User: My target is an Fe2+/Zn2+ uptake regulation protein, and I have a 69-residue minibinder for it.

Target sequence: MDWNRLGPREKELLAILRRSEQSLTSREVQRELREDGVDVVYSTVSATLDRLVEKRLVDRTEEMQRGSPRYRHTFAADQYAGELLDSIVEDVSEVLGTDGLTGLVRRAEAMGGDEQSNEHNPTNTKA

Starting binder: SLAERRIAGLRRWRRMFRANTMALFGWRAPLTGDPEKLARLVEPLNEYVDDQVEEKIREERERERRGEQ

A model of the two together, with the target as the first chain:
Amino acid sequence: MDWNRLGPREKELLAILRRSEQSLTSREVQRELREDGVDVVYSTVSATLDRLVEKRLVDRTEEMQRGSPRYRHTFAADQYAGELLDSIVEDVSEVLGTDGLTGLVRRAEAMGGDEQSNEHNPTNTKA
Amino acid sequence: SLAERRIAGLRRWRRMFRANTMALFGWRAPLTGDPEKLARLVEPLNEYVDDQVEEKIREERERERRGEQ
């Protein structure tokens, strides 16, 4: 995915969620926007969060403490990292070719070390 | 020239690759408390890409020598 394809509102909401140490409701996200000087109506905030959930960049959890559902939103760091990795792999394949990508993958596997127990490197280390 | 633009593009891409790789591994694991450990972790990837980019630059310079003469 091209990071420049996210709309400016989507980027603003992600920035709020990334800086937050806890999950936020749509109302709390709207409040954070207003504190940053951005006056956005609630329905726009809610719709933008829904789109970010559909893109898997925001995780939504249901909270039922007050008898009605409230949704809390967090930045989906693992999903974001997965999409960034996919973009890096695609770019390496385009710039350096499939052989270049293969070499990169081998080096990444060496970073994993102990999790690749069928590699001959762990056998040599233990011998 | 066209070769110079391509070489500059490869160097910009390399810088972006370094930045994206640091961002990727900084987000993936709770290793963000030690930036030297993170840099050492990704160093083999950055070294490999540096070598491959230099090879591509060498190829572009050879094409420039033959194509712009």

What is the site like?

Model: It is mostly helical and largely hydrophobic. The binder's first helix lies along target Leu84, Ile88, Val92 and Val95, while its second covers target Leu104, Arg107 and Met111. All structures and binding outcomes here are computed, and none has been measured. Each mutant is compared with the baseline, the best design so far.

User: Is valine in place of Trp13 a downgrade from the starting binder?

Model: Yes, a large predicted downgrade. The tryptophan rests against target Asp91, Val92, Val95 and Leu96, whereas the mutant cannot be placed reliably. Valine is probably too short to cover this patch.

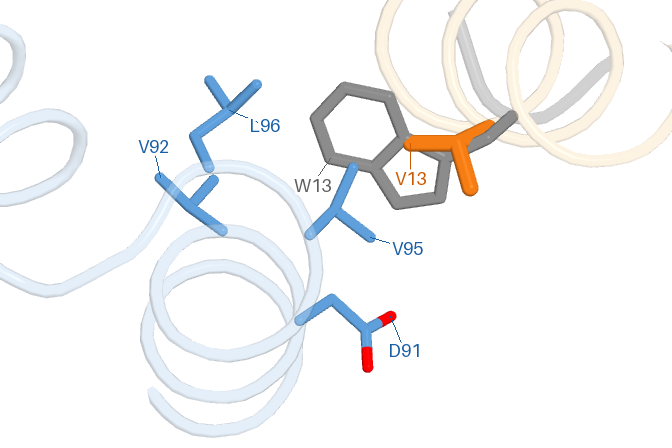
Valine (orange) in place of binder Trp13 (gray), with target Asp91, Val92, Val95 and Leu96 in blue. Only one of the repeated predictions is pictured each time, with dashes for its possible hydrogen bonds; a bond that most other predictions lack is treated as absent in the text.

User: Is tyrosine in place of Leu45 bad news for binding?

Model: Yes, predicted binding suffers. This second-helix leucine sits among target Leu104, Arg107, Ala108 and Met111. A bulky, polar-tipped ring may fit poorly there, though the mutant yields no trustworthy complex to inspect.

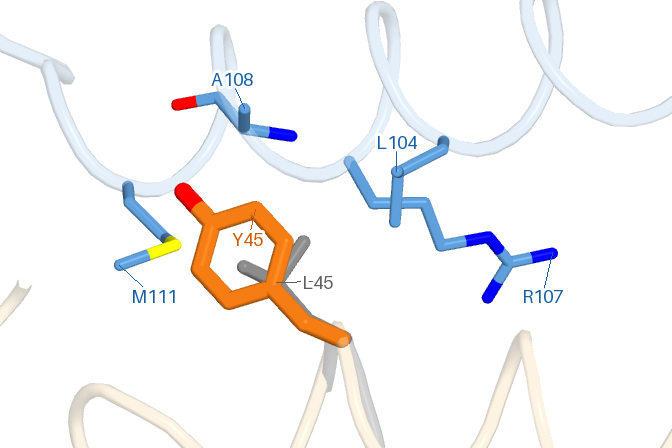
Tyrosine in place of binder Leu45, with target Leu104, Arg107, Ala108 and Met111.

User: Does phenylalanine in place of Trp13 reduce affinity?

Model: No, predicted affinity increases, and this mutant becomes the baseline. Phenylalanine meets the same target residues, Asp91, Val92, Val95 and Leu96, so the contacts alone don't explain the gain. Its smaller, wholly nonpolar ring may suit this mostly greasy patch better.

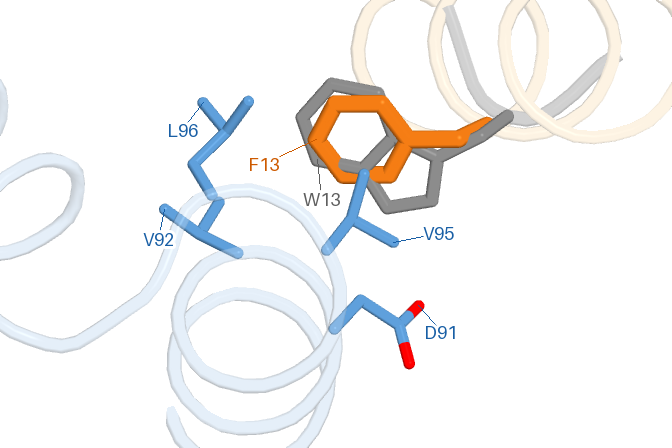
Phenylalanine in place of binder Trp13, with target Asp91, Val92, Val95 and Leu96.

User: Any benefit from isoleucine in place of Trp27 together with serine in place of Pro44?

Model: Yes, a large predicted benefit, and both join Phe13 in the baseline. Late in the first helix, position 27 keeps target Ala77 and Tyr80 while trading Phe75 and Ala81 for Arg56. In the second helix, proline only grazes target Arg107, but serine hydrogen-bonds to it through both side chain and backbone. The binder also shifts, bringing its Phe25 against target Met1 and Trp3. The new bonds and the new seating may both help, but neither replacement can be credited alone.

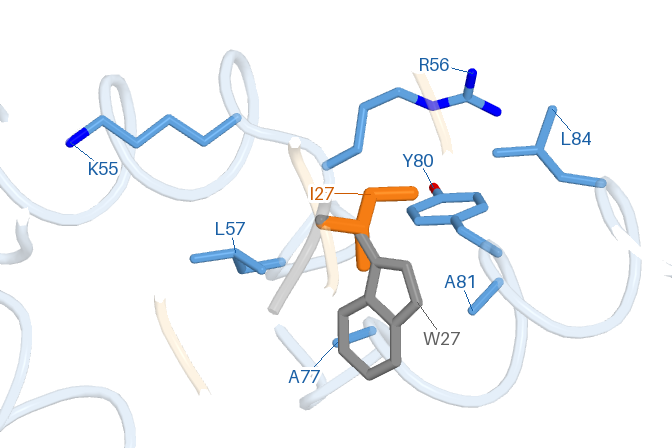
Isoleucine in place of binder Trp27, with target residues including Arg56, Ala77 and Tyr80.

User: Should valine in place of Thr21, with glutamine in place of Thr32, count as a downgrade?

Model: Yes, a predicted downgrade. Position 21 only brushes target Ile88 either way, and loop position 32 loses a faint contact with target Gln116. These small changes explain little, though binder Phe25, Ile27 and Pro30 also lose contacts.

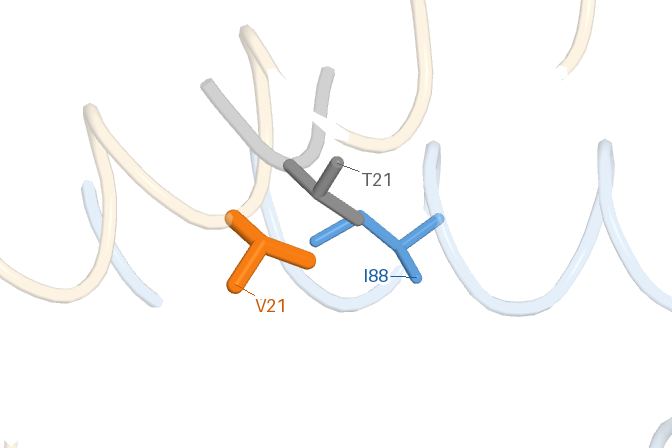
Valine in place of binder Thr21, with target Ile88.

User: Do histidine in place of Asn20 and proline in place of Arg28 spell trouble?

Model: Yes, modelled binding suffers badly. Histidine keeps asparagine's contacts with target Leu84 and Ile88. Proline gives up arginine's salt bridge to target Asp78 and meets target Arg18, Phe75 and Ala77 as the binder shifts. The lost charge pair and proline's strain on a helix are plausible causes, but histidine may contribute.

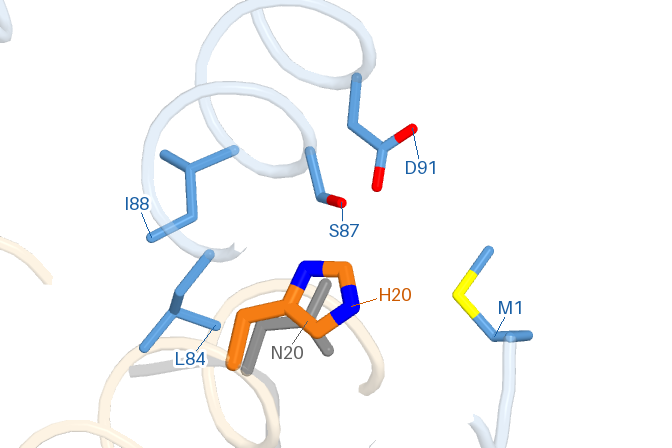
Histidine in place of binder Asn20, with target residues including Leu84 and Ile88.

User: Does valine in place of Ile27 lower affinity?

Model: Yes, computed affinity decreases. Valine retains target Ala77 and Tyr80 but touches Leu57 instead of Arg56, and binder Tyr48 loses target Arg107. Isoleucine's extra carbon may help fill the space around position 27.

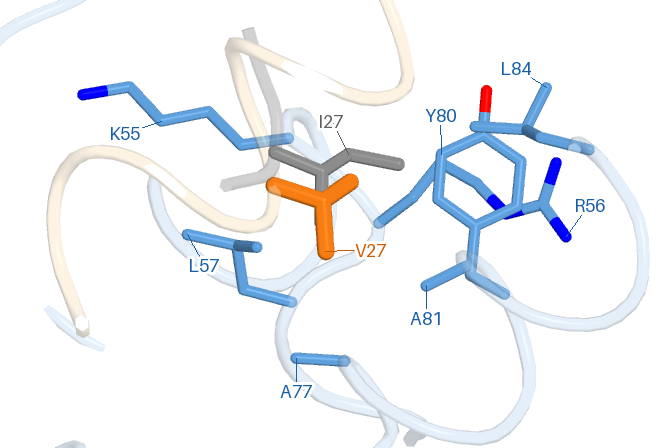
Valine in place of binder Ile27, with target residues including Arg56, Leu57, Ala77 and Tyr80.

User: Anything to gain from tyrosine in place of Phe13 plus asparagine in place of Arg28?

Model: No, the pair is a severe predicted liability, with no dependable bound structure. Tyrosine would bring a hydroxyl to the patch around target Val92 and Leu96, and neutral asparagine cannot keep the salt bridge to target Asp78. Either could be responsible.

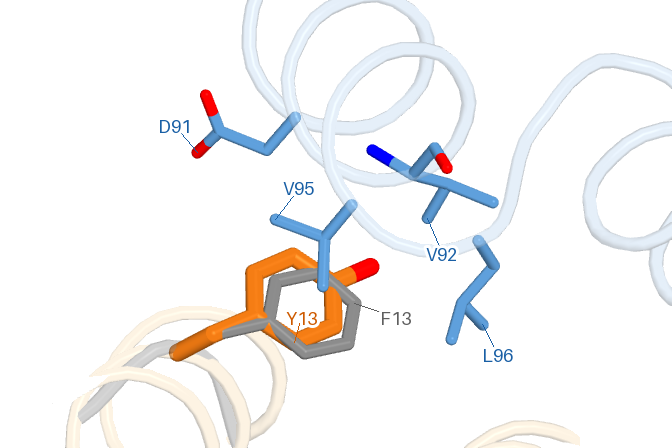
Tyrosine in place of binder Phe13, with target Asp91, Val92, Val95 and Leu96.

User: Is glutamine in place of Arg28, with tyrosine in place of Ala29, a step down from the baseline?

Model: Yes, a step down in the predictions. Glutamine loses the bridge to target Asp78 and finds no lasting partner, while position 29 moves from target Trp3 to Lys11. Binder Phe25 also leaves target Met1 and Trp3, suggesting that this end of the helix is reseated.

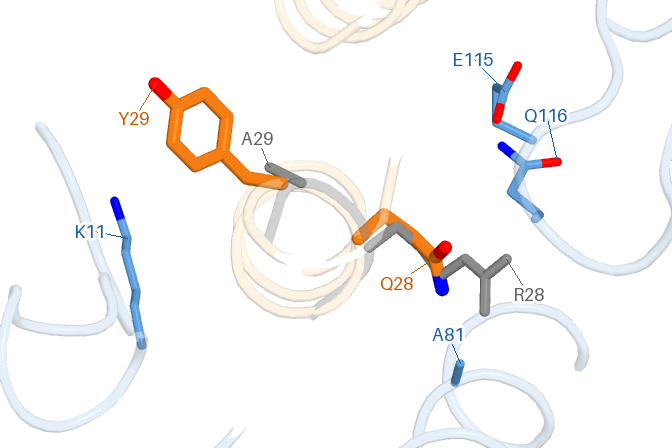
Glutamine and tyrosine in place of binder Arg28 and Ala29, with target Lys11, Ala81, Glu115 and Gln116.

User: Is isoleucine in place of Phe13 bad news?

Model: Yes, predicted binding falls sharply, and no convincing complex emerges. Isoleucine is hydrophobic too, so that property alone seems insufficient. The target surface from Asp91 to Leu96 probably prefers a broad, flat ring to a branched chain.

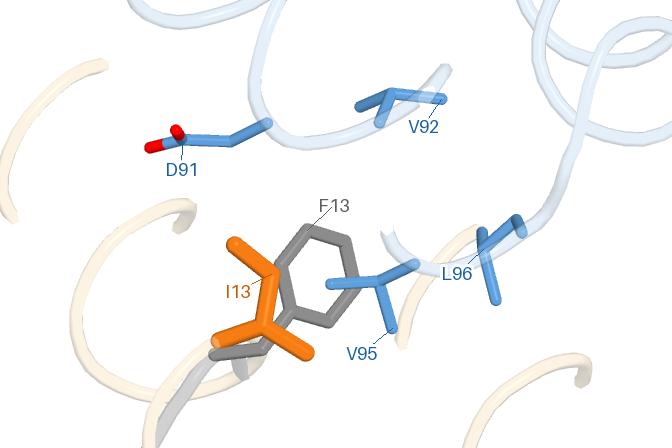
Isoleucine in place of binder Phe13, with target Asp91, Val92, Val95 and Leu96.

User: Does tyrosine in place of Pro30 weaken binding?

Model: Yes, binding is expected to weaken. At the end of the first helix, proline nestles against target Trp3 and Leu6. Tyrosine reaches target Lys11 and Leu14 instead, and binder Phe25 loses target Met1 and Trp3. A compact residue may let the target's N-terminus lie closer.

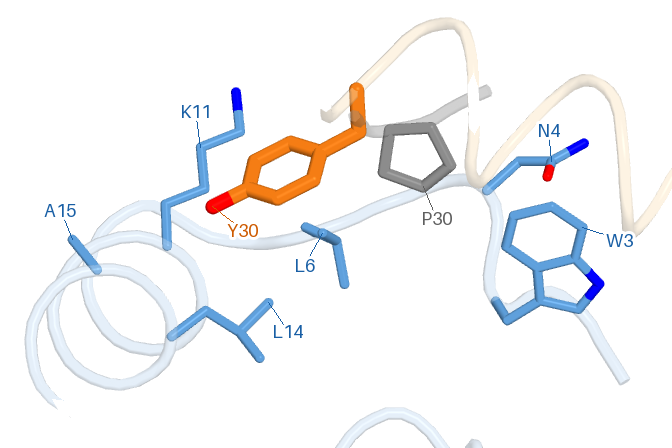
Tyrosine in place of binder Pro30, with target residues including Trp3, Leu6, Lys11 and Leu14.

User: Any benefit from tyrosine in place of Phe17 and histidine in place of Tyr48?

Model: None, they are a major predicted liability. Tyr17 still meets target Ile88, Val92 and Leu104. His48 keeps the hydrogen bond to the backbone of target Gly100 and adds one to Arg107, though binder Ser44 loses its backbone bond to that arginine. Burying a hydroxyl at position 17 may be costly, but the two effects cannot be separated.

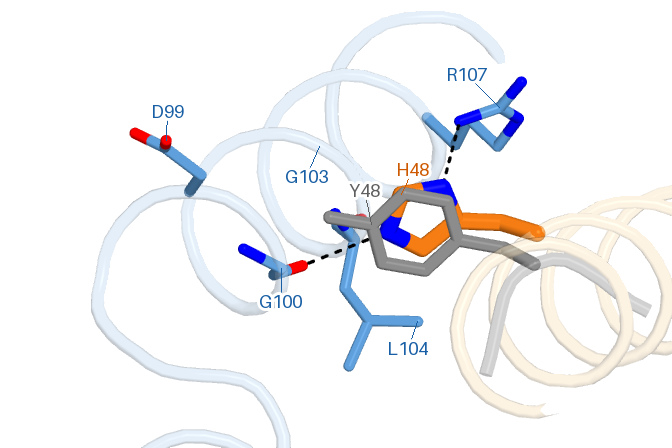
Histidine in place of binder Tyr48, with target residues including Gly100, Leu104 and Arg107.

User: Would methionine in place of Phe17, with glycine in place of Phe25, be a downgrade?

Model: Yes, a steep one as modelled. Methionine holds target Ile88 and Val92 but misses Leu104, and glycine has no side chain to offer target Met1 and Trp3. Removing both rings probably loosens two separate parts of the interface.

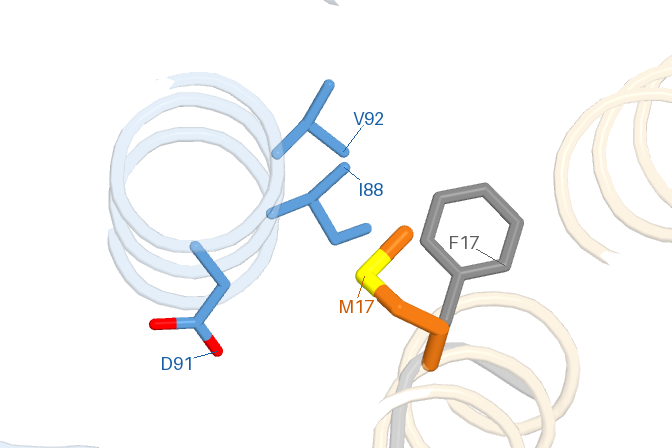
Methionine in place of binder Phe17, with target Ile88, Asp91 and Val92.

User: Are leucine in place of Phe25 and leucine in place of Arg28 bad for binding?

Model: Yes, computed binding suffers. Leu25 keeps target Trp3 but not Met1, and Leu28 swaps the salt bridge with target Asp78 for contact with Ala81. The new nonpolar contact apparently fails to repay those losses.

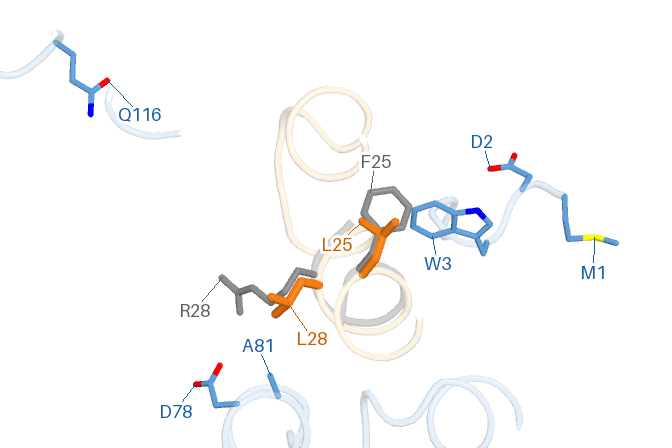
Leucines in place of binder Phe25 and Arg28, with target residues including Met1, Trp3, Asp78 and Ala81.

User: Does leucine in place of Phe17 reduce affinity?

Model: Yes, predicted affinity drops. Like methionine, leucine touches target Ile88 and Val92 without reaching Leu104. Since this replacement comes alone, it is cleaner evidence that the ring's reach matters.

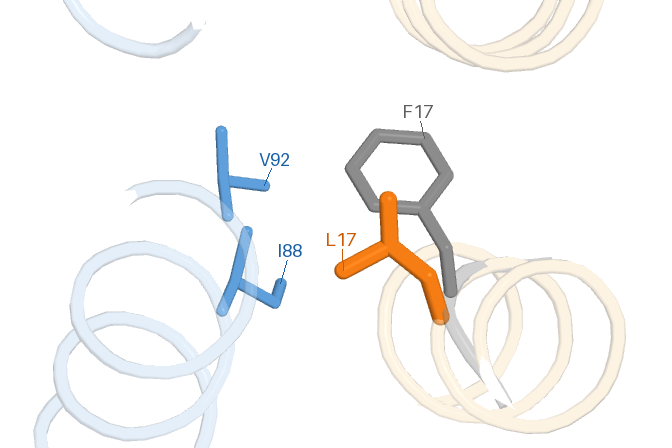
Leucine in place of binder Phe17, with target Ile88 and Val92.

User: Any advantage to methionine in place of Phe17 alongside tyrosine in place of Ala29?

Model: None, the prediction is far worse. Methionine again falls short of target Leu104, while tyrosine gives up alanine's contact with target Trp3 and settles on nothing else. Both losses may count, in unknown shares.

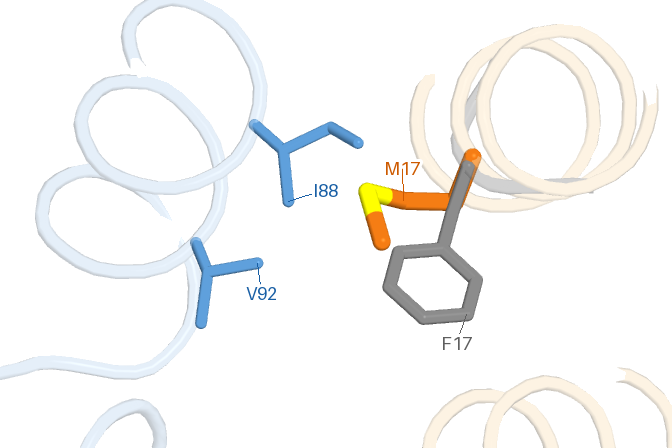
Methionine in place of binder Phe17, with target Ile88 and Val92.

User: Is leucine in place of Ala29 a downgrade on its own?

Model: Yes, a predicted downgrade. Alanine tucks against target Trp3, whereas leucine has no stable partner, and binder Phe25 parts from target Met1 and Trp3. Together with the tyrosine mutants at position 29, this suggests there is room for only a small side chain.

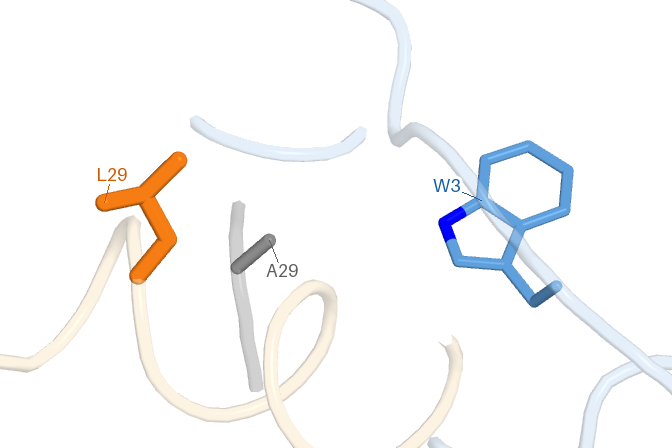
Leucine in place of binder Ala29, with target Trp3.

User: Does isoleucine in place of Leu31 hurt?

Model: Yes, modelled binding suffers. Leucine only skims target Leu6, Leu14, Leu57, Phe75 and Ala77, and isoleucine makes no persistent contact. Binder Phe25, Ile27 and Ala29 lose contacts too, so branching next to the backbone may disturb the helix end.

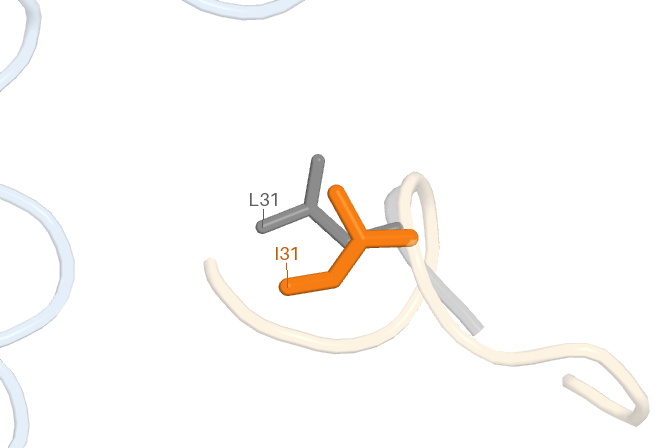
Isoleucine in place of binder Leu31, with no target residue near enough to be drawn.

User: Does tryptophan in place of Phe17 lower affinity?

Model: Yes, predicted affinity decreases greatly. Tryptophan keeps target Ile88, Val92 and Leu104, but binder Ala23 loses target Leu84 and binder Phe25 loses target Met1 and Trp3. The larger ring may nudge the rest of the helix out of position.

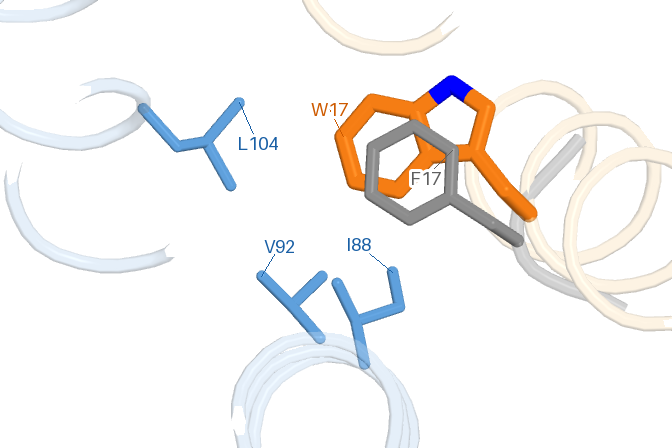
Tryptophan in place of binder Phe17, with target Ile88, Val92 and Leu104.

User: Which design comes out best overall?

Model: The one with phenylalanine in place of Trp13, isoleucine in place of Trp27 and serine in place of Pro44. It is predicted to bind far better than the start, and its interface is modelled with confidence.

Its sequence: SLAERRIAGLRRFRRMFRANTMALFGIRAPLTGDPEKLARLVESLNEYVDDQVEEKIREERERERRGEQ

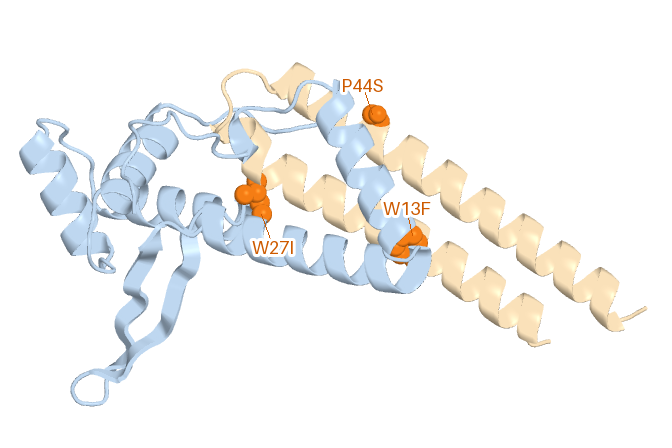
The final complex, with the target in pale blue, the binder in pale orange and the side chains that differ from the start as orange spheres.

User: So what does this target want from a binder?

Model: The predictions favor phenylalanine at binder positions 13 and 17, facing the hydrophobic surface of target Ile88, Val92, Val95, Leu96 and Leu104. Both smaller aliphatic chains and the larger tryptophan fare worse there. Further along, they favor Phe25, a small Ala29 and a compact Pro30 against the target's N-terminus, isoleucine at 27 beside target Ala77 and Tyr80, leucine at 31, and Arg28 paired with target Asp78. On the second helix, they favor Leu45 against target Leu104, with Ser44 and Tyr48 hydrogen-bonding to target Arg107 and Gly100 respectively. The evidence for positions 25, 28, 44 and 48 comes only from paired replacements, so it is less certain.

The predictions argue against bulk at binder positions 29, 30 and 45 and, more tentatively, against adding a hydroxyl to the rings at 13 and 17 or removing the positive charge at 28.